# Fitting a nanobody to a HicB-family protein

The site on this target, a predicted nuclease of the RNase H fold (HicB family) from Paraburkholderia, poses two chemical problems at once. Its strands carry closely spaced positive and negative charges, while a neighboring helix offers a hydrophobic patch. A binder must pair with the charges and cover the patch from a single orientation.

Every structure and binding outcome here comes from calculation, not experiment.

Target sequence: MNILTIDNHRAVVTYDPDTDMLRGEFLGLNGGADFYASDIPTLKAEGSRSLAAFLEVCKENGIDPFRHFSGRFNARINPELHARAVETAAAEGISLNQLIERAIEHEVMT

Starting nanobody: DVQLVESGGGLVQPGGSLRLSCAASGRTFRTRAMGWFRQAPGKAREFVVAISRDGITKDAVSLEGRFTISRDNAKNTVYLQINSLRPEDTAVYYCASTRFFLLGLFERGSEQLYWGQGTLVTVSS

Modelled complex:
Amino acid sequence: MNILTIDNHRAVVTYDPDTDMLRGEFLGLNGGADFYASDIPTLKAEGSRSLAAFLEVCKENGIDPFRHFSGRFNARINPELHARAVETAAAEGISLNQLIERAIEHEVMT
Amino acid sequence: DVQLVESGGGLVQPGGSLRLSCAASGRTFRTRAMGWFRQAPGKAREFVVAISRDGITKDAVSLEGRFTISRDNAKNTVYLQINSLRPEDTAVYYCASTRFFLLGLFERGSEQLYWGQGTLVTVSS
């Protein structure tokens, strides 16, 4: 998992074949403020500049710069795994949603 | 700098269809969000539709999905497919470019947008 933290905001970093550069994509913004560079130090600087510009544009236009997450989403998983999750939740006396939340918390909190 | 040149405008009958093209020059096309705007005679320029560098689209709510944007990054070209044309669609159609994919920015026509010269679409009754 290729994550950078820039000014307390997380961004996913990938190779972009269209530009032959590193591409940063902020998580949690209400839009796209991607940034590009050929090396990590420059990428971090570009990310800081892009974030600052994005926030300023949002402020000037009265736009909320951040996504809001409802806690609702759809997933498609392997049918056998789905069946095992239902069985596991039932055996533990919890809902499928509760099992999924626990599993997600375990994966993202470590 | 980005240079944007629109084409494909013309006279069409109501109910018809038209495909506009926007040729972009410059190396920044592939990282930029692109959009289409229009300006009817005597009216302010209004947002029609936008597309991210990855092909994610956002439309103006009032246009009922009759306008479809697409992009071909290999040809540095953006397209606007207009279906079920109405007389009120008569306008100069402008291609636009910006670094941020943010709907509110497109709707305002912010100074951060780069504009082409436009192509006229006339829908005769």

Numbering is sequential along each chain and follows no antibody scheme. All changes are to the nanobody, whose binding loops are CDR1, CDR2 and CDR3. Each step is compared with the template, the best design so far.

## Step 1

Problem: What does F101→Y, which adds a hydroxyl to a CDR3 ring, do to predicted affinity?

Solution: It decreases sharply. F101 makes a backbone-to-backbone hydrogen bond with target G32, but the variant cannot be placed reliably on the target. Tyrosine has the same backbone atoms, so that bond does not explain the loss. F101 stays.

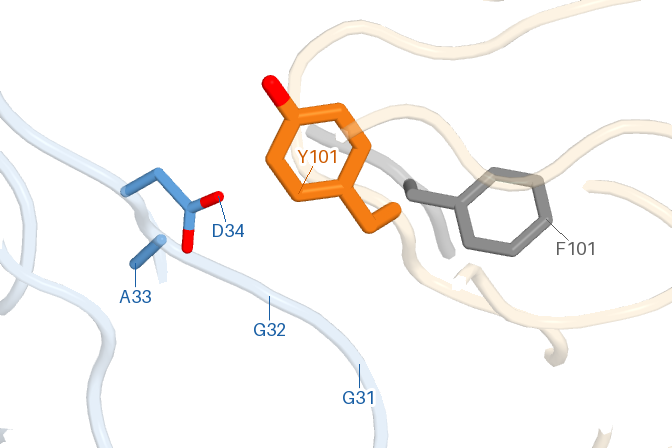
F101→Y near target G31, G32, A33 and D34, with the old side chain gray, the new one orange and target residues blue. Each close-up shows one of several predicted models, with close polar atoms joined by dashes; some don't hold up in repeat predictions, and the text doesn't count them.

## Step 2

Problem: How does F101→W, a larger ring system at the same position, fare?

Solution: The variant is predicted to bind more tightly. The backbone bond to target G32 survives, and the binder's neighboring L102 gains contact with target C58. Tryptophan may help settle the loop against the helix. W101 enters the template.

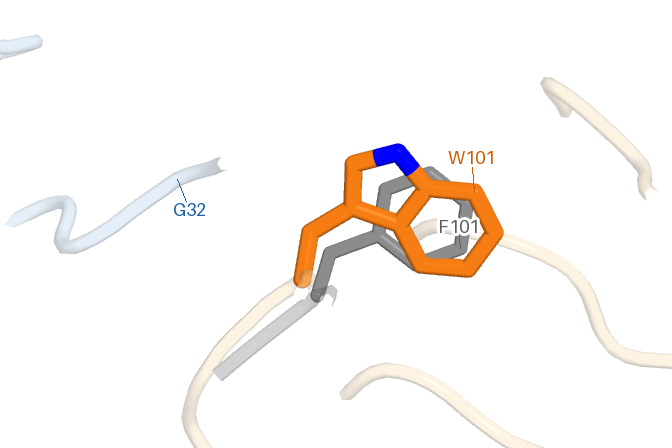
F101→W beside target G32.

## Step 3

Problem: What follows from D54→R + L102→H, a charge reversal in CDR2 and a polar ring in CDR3?

Solution: The calculation strongly disfavors the pair and finds no dependable binding mode. D54 forms a salt bridge with target R23, which arginine would probably repel. L102 rests against target F54, C58 and I63, a nonpolar setting ill suited to histidine. Either change could be responsible, and neither is kept.

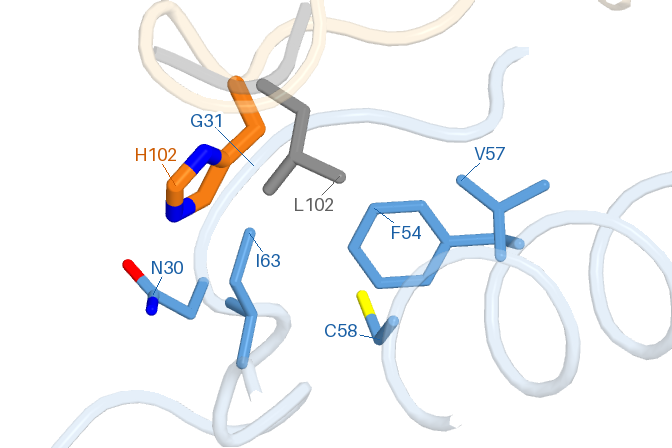
L102→H among target F54, V57, C58 and I63.

## Step 4

Problem: Two CDR3 leucines are replaced in L102→M + L105→S. How does the design respond?

Solution: It is predicted to bind much more weakly, and its placement becomes uncertain. Methionine is more flexible than the leucine touching target F54, C58 and I63, while serine removes most of the hydrocarbon that L105 lays against target V57. These possible costs cannot be separated. Both leucines remain.

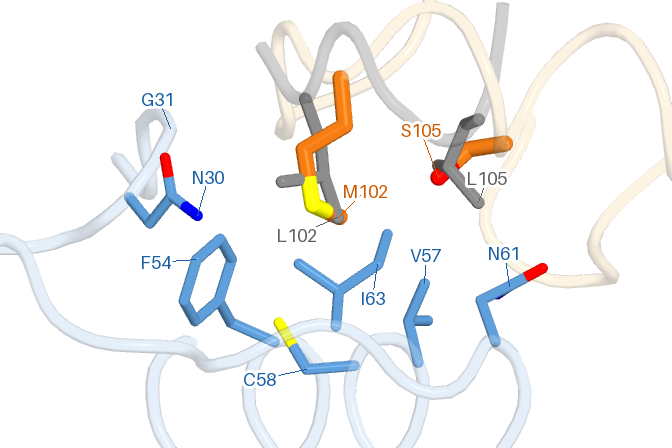
L102→M + L105→S near target F54, V57, C58, N61 and I63.

## Step 5

Problem: What happens when F29→K trades a CDR1 ring for a positive charge?

Solution: Predicted affinity falls steeply, and no convincing complex forms. F29 has no consistent target contact, so lost contacts cannot explain this, though an effect on loop shape is possible. The template is unchanged.

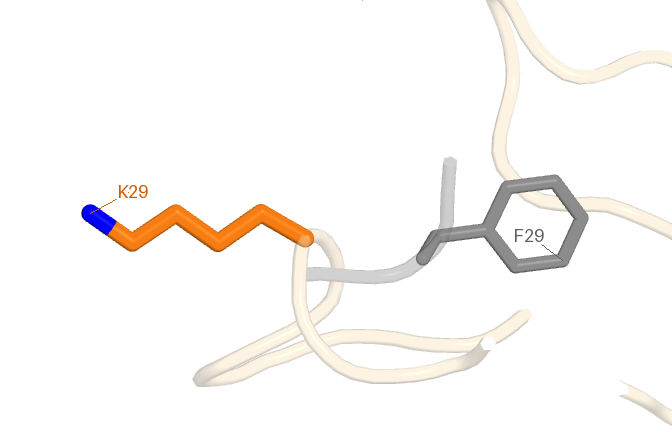
F29→K, with the variant laid onto the earlier design's pose and no target residue close enough to draw.

## Step 6

Problem: How does L102→S, a single change to a small polar side chain, compare with the template?

Solution: It is heavily disfavored by the calculation, with no reliable orientation. Serine probably cannot replace leucine's hydrophobic contact with target F54, C58 and I63. Unlike steps 3 and 4, this isolates the importance of L102, which is retained.

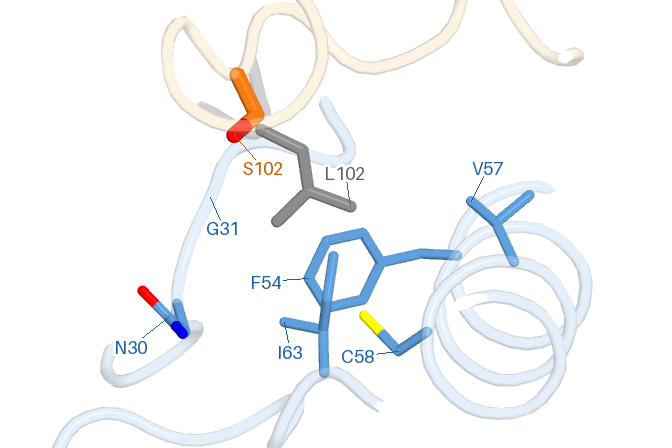
L102→S facing target F54, V57, C58 and I63.

## Step 7

Problem: R53→K + L105→M preserves charge in CDR2 and hydrophobicity in CDR3. What is the result?

Solution: Binding is predicted to be far weaker, and the geometry is unresolved. R53 forms salt bridges with target D16 and D18, hydrogen-bonds to target Y36 and lies against target R23 despite their like charges. Lysine may not reproduce this network, which uses arginine's broad, flat tip. However, L105's contact with target V57 is also at stake. Both changes are dropped.

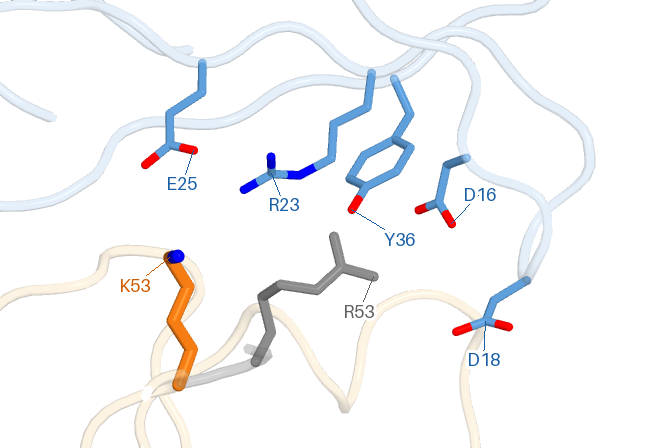
R53→K among target D16, D18, R23, E25 and Y36.

## Step 8

Problem: What is the effect of L105→I, which swaps leucine for its isomer?

Solution: Predicted affinity decreases greatly, leaving no trustworthy model of the complex. L105 touches target V57, and moving its branch closer to the backbone may disturb that fit or the loop's shape. Hydrophobicity alone seems insufficient, and leucine stays.

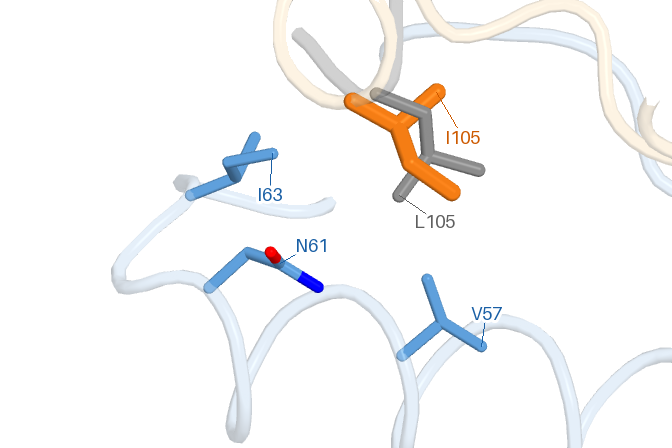
L105→I near target V57, N61 and I63.

## Step 9

Problem: D54→G + G104→S introduces a glycine in CDR2 and removes one from CDR3. Which way does the prediction move?

Solution: It moves toward much weaker binding, without a settled pose. Glycine cannot make D54's salt bridge to target R23. G104 only grazes target I63, but may permit a bend that serine resists. The cause is ambiguous, and the template stands.

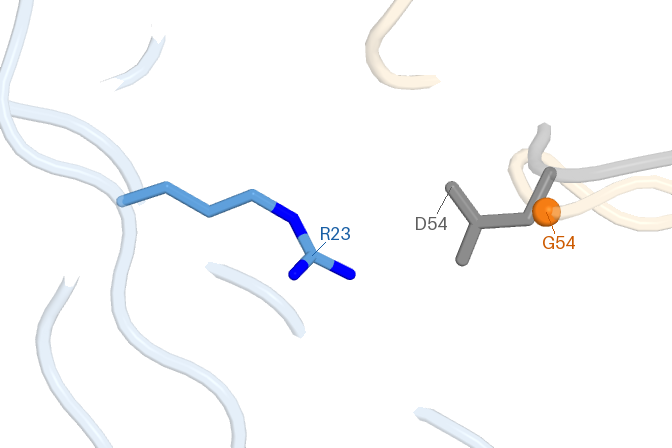
D54→G beside target R23.

## Step 10

Problem: What does removing a whole CDR3 side chain with W101→G do?

Solution: The variant is predicted to bind more weakly. The nanobody shifts, and position 101 exchanges its backbone bond with target G32 for glancing contact with target N30 and G31. In CDR1, R27 takes over from T31 against target Y36. R30 leaves target D18 for a salt bridge with target D16, which also brings it near the like charge of target R23. Tryptophan may help hold the backbone in register, and it is kept.

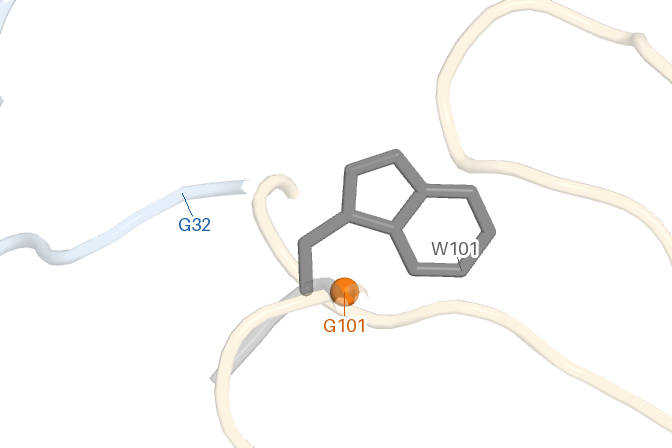
W101→G beside target G32.

## Step 11

Problem: T31→S removes one methyl group from CDR1. How is it received?

Solution: The calculation disfavors it strongly and cannot position the binder with confidence. T31 sits against the ring of target Y36, so its methyl may supply useful packing in this template. Threonine remains.

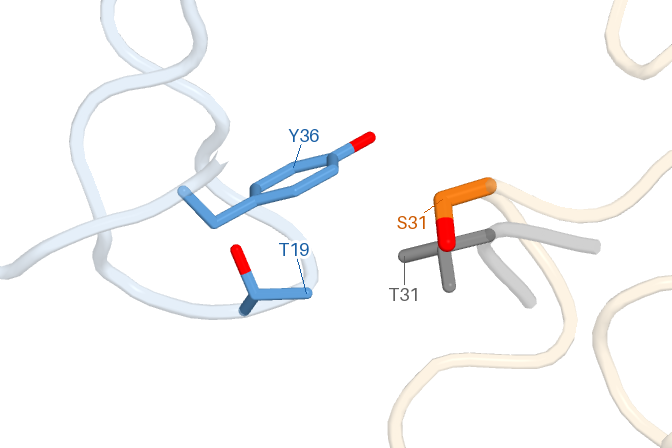
T31→S near target T19 and Y36.

## Step 12

Problem: What comes of removing two positive charges from CDR3 with R99→T + R108→M?

Solution: Predicted affinity drops sharply, and no clear binding mode emerges. R99 only brushes target S50 and A53, whereas R108 hydrogen-bonds to the backbone of target N61. Methionine's side chain cannot donate that bond, a plausible cause that the pair does not isolate. Both arginines stay.

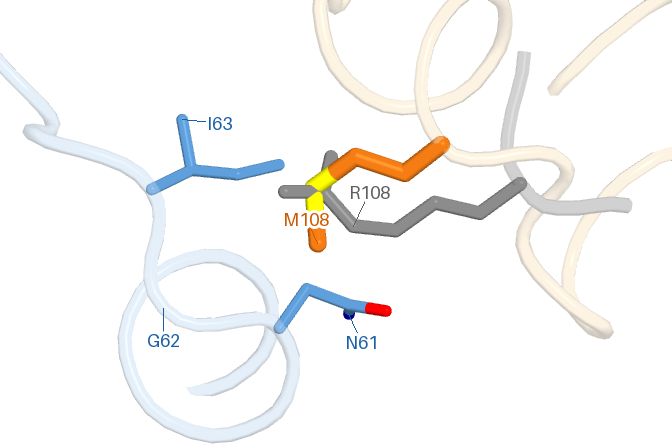
R108→M near target N61, G62 and I63.

## Step 13

Problem: How does adding a hydroxyl with F100→Y in CDR3 affect the design?

Solution: Much weaker binding is predicted, with an uncertain pose. F100 nestles among target A33, A53, F54 and V57. A hydroxyl in these nonpolar surroundings could crowd its neighbors or shed water without finding a new partner. The change is discarded.

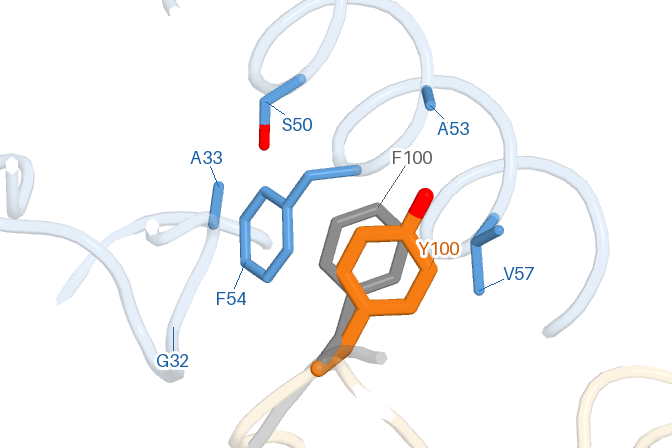
F100→Y among target A33, A53, F54 and V57.

## Step 14

Problem: R32→F + T98→S makes a CDR1 position aromatic and trims one in CDR3. What is the outcome?

Solution: The pair is favored by the calculation. Neither position touches the target consistently, before or after. Elsewhere, W101 gains contact with target G31, and R30 stops packing against target D18. The benefit may come indirectly through loop shape, and cannot be assigned to either change. Both join the template.

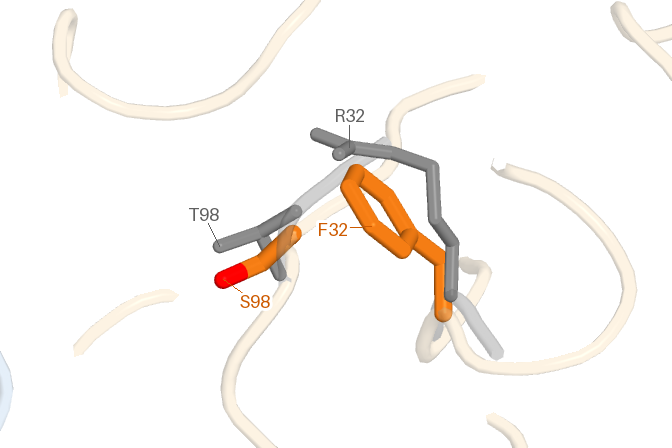
R32→F + T98→S, with no target residue close enough to draw.

## Step 15

Problem: What happens when G104→P stiffens CDR3?

Solution: Predicted affinity decreases steeply, and the complex is poorly defined. G104's faint contact with target I63 offers little explanation, but proline may forbid backbone angles that the loop needs. Glycine is retained.

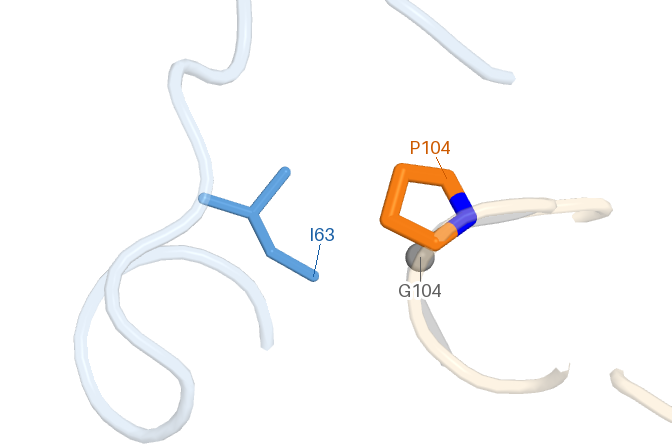
G104→P beside target I63.

## Step 16

Problem: How does W101→Y fare on the present template?

Solution: It is strongly disfavored by the calculation. Yet tyrosine keeps the backbone bond to target G32 and contacts both target G31 and G32. L105 also gains contact with target N61, and D54 is no longer near the like charge of target D34. The contacts do not explain the loss, although it echoes step 1. W101 stays.

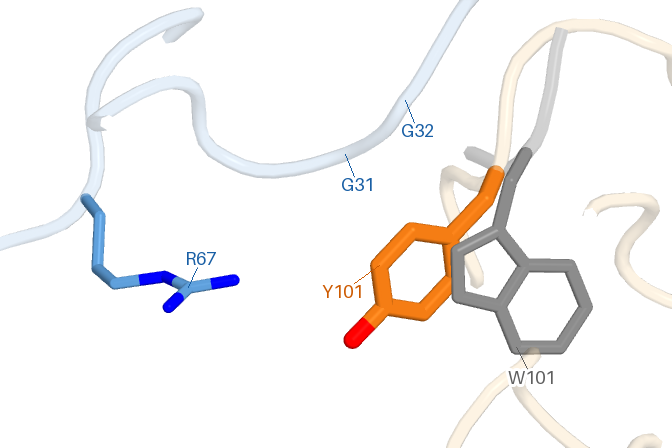
W101→Y near target G31, G32 and R67.

## Step 17

Problem: How does F29→K in CDR1 fare on the present template?

Solution: Predicted affinity increases. Where F29 has no lasting contact, K29 lies against target T19, M21 and Y36, probably using its hydrocarbon stem. The binder's F32 now reaches target E25, G32 and D34. Meanwhile, T31 leaves target Y36, R30 loses its hydrogen bond to the backbone of target D18, and D54 is no longer close to target D34.

Only R32→F + T98→S distinguishes this template from that of step 5, so the effect of lysine depends on that pair, perhaps because CDR1 can now sit differently. K29 is kept.

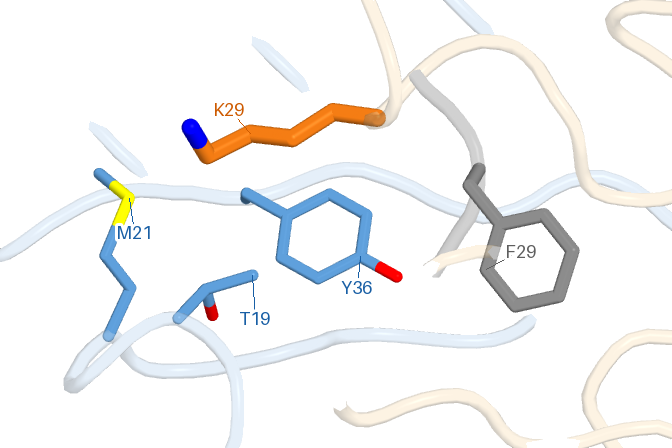
F29→K near target T19, M21 and Y36, with the old binder laid onto the new pose.

## What this target wants

The best design, from step 17, carries F29→K + R32→F + T98→S + F101→W. It is predicted to bind far more tightly than the starting nanobody, with a confidently modelled interface.

Final sequence: DVQLVESGGGLVQPGGSLRLSCAASGRTKRTFAMGWFRQAPGKAREFVVAISRDGITKDAVSLEGRFTISRDNAKNTVYLQINSLRPEDTAVYYCASSRFWLLGLFERGSEQLYWGQGTLVTVSS

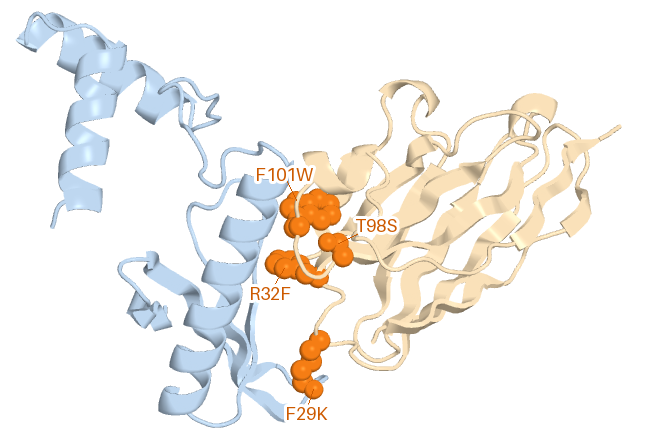
The final complex, with the target pale blue, the binder pale orange and side chains that differ from the start as orange spheres.

On the helix side, the predictions favor closely fitted nonpolar side chains: F100 against target A33, A53, F54 and V57, and L102 against target F54, V57 and C58. Between them, position 101 bonds to the backbone of target G32, with tryptophan the best residue tried. At the rim, R108 hydrogen-bonds to target N61, and Q112 to target E60 and N61.

On the strand side, the favored design pairs charges, R53 with target D16 and D18, and D54 with target R23. CDR1 adds packing through an aromatic F32 and a long K29, the latter favored only alongside F32 and S98.

The predictions argue against tyrosine at 100 or 101, glycine at 101, serine at 31 or 102, proline at 104 and isoleucine at 105. They also suggest keeping R53, D54, R99 and R108, though that evidence comes only from paired changes.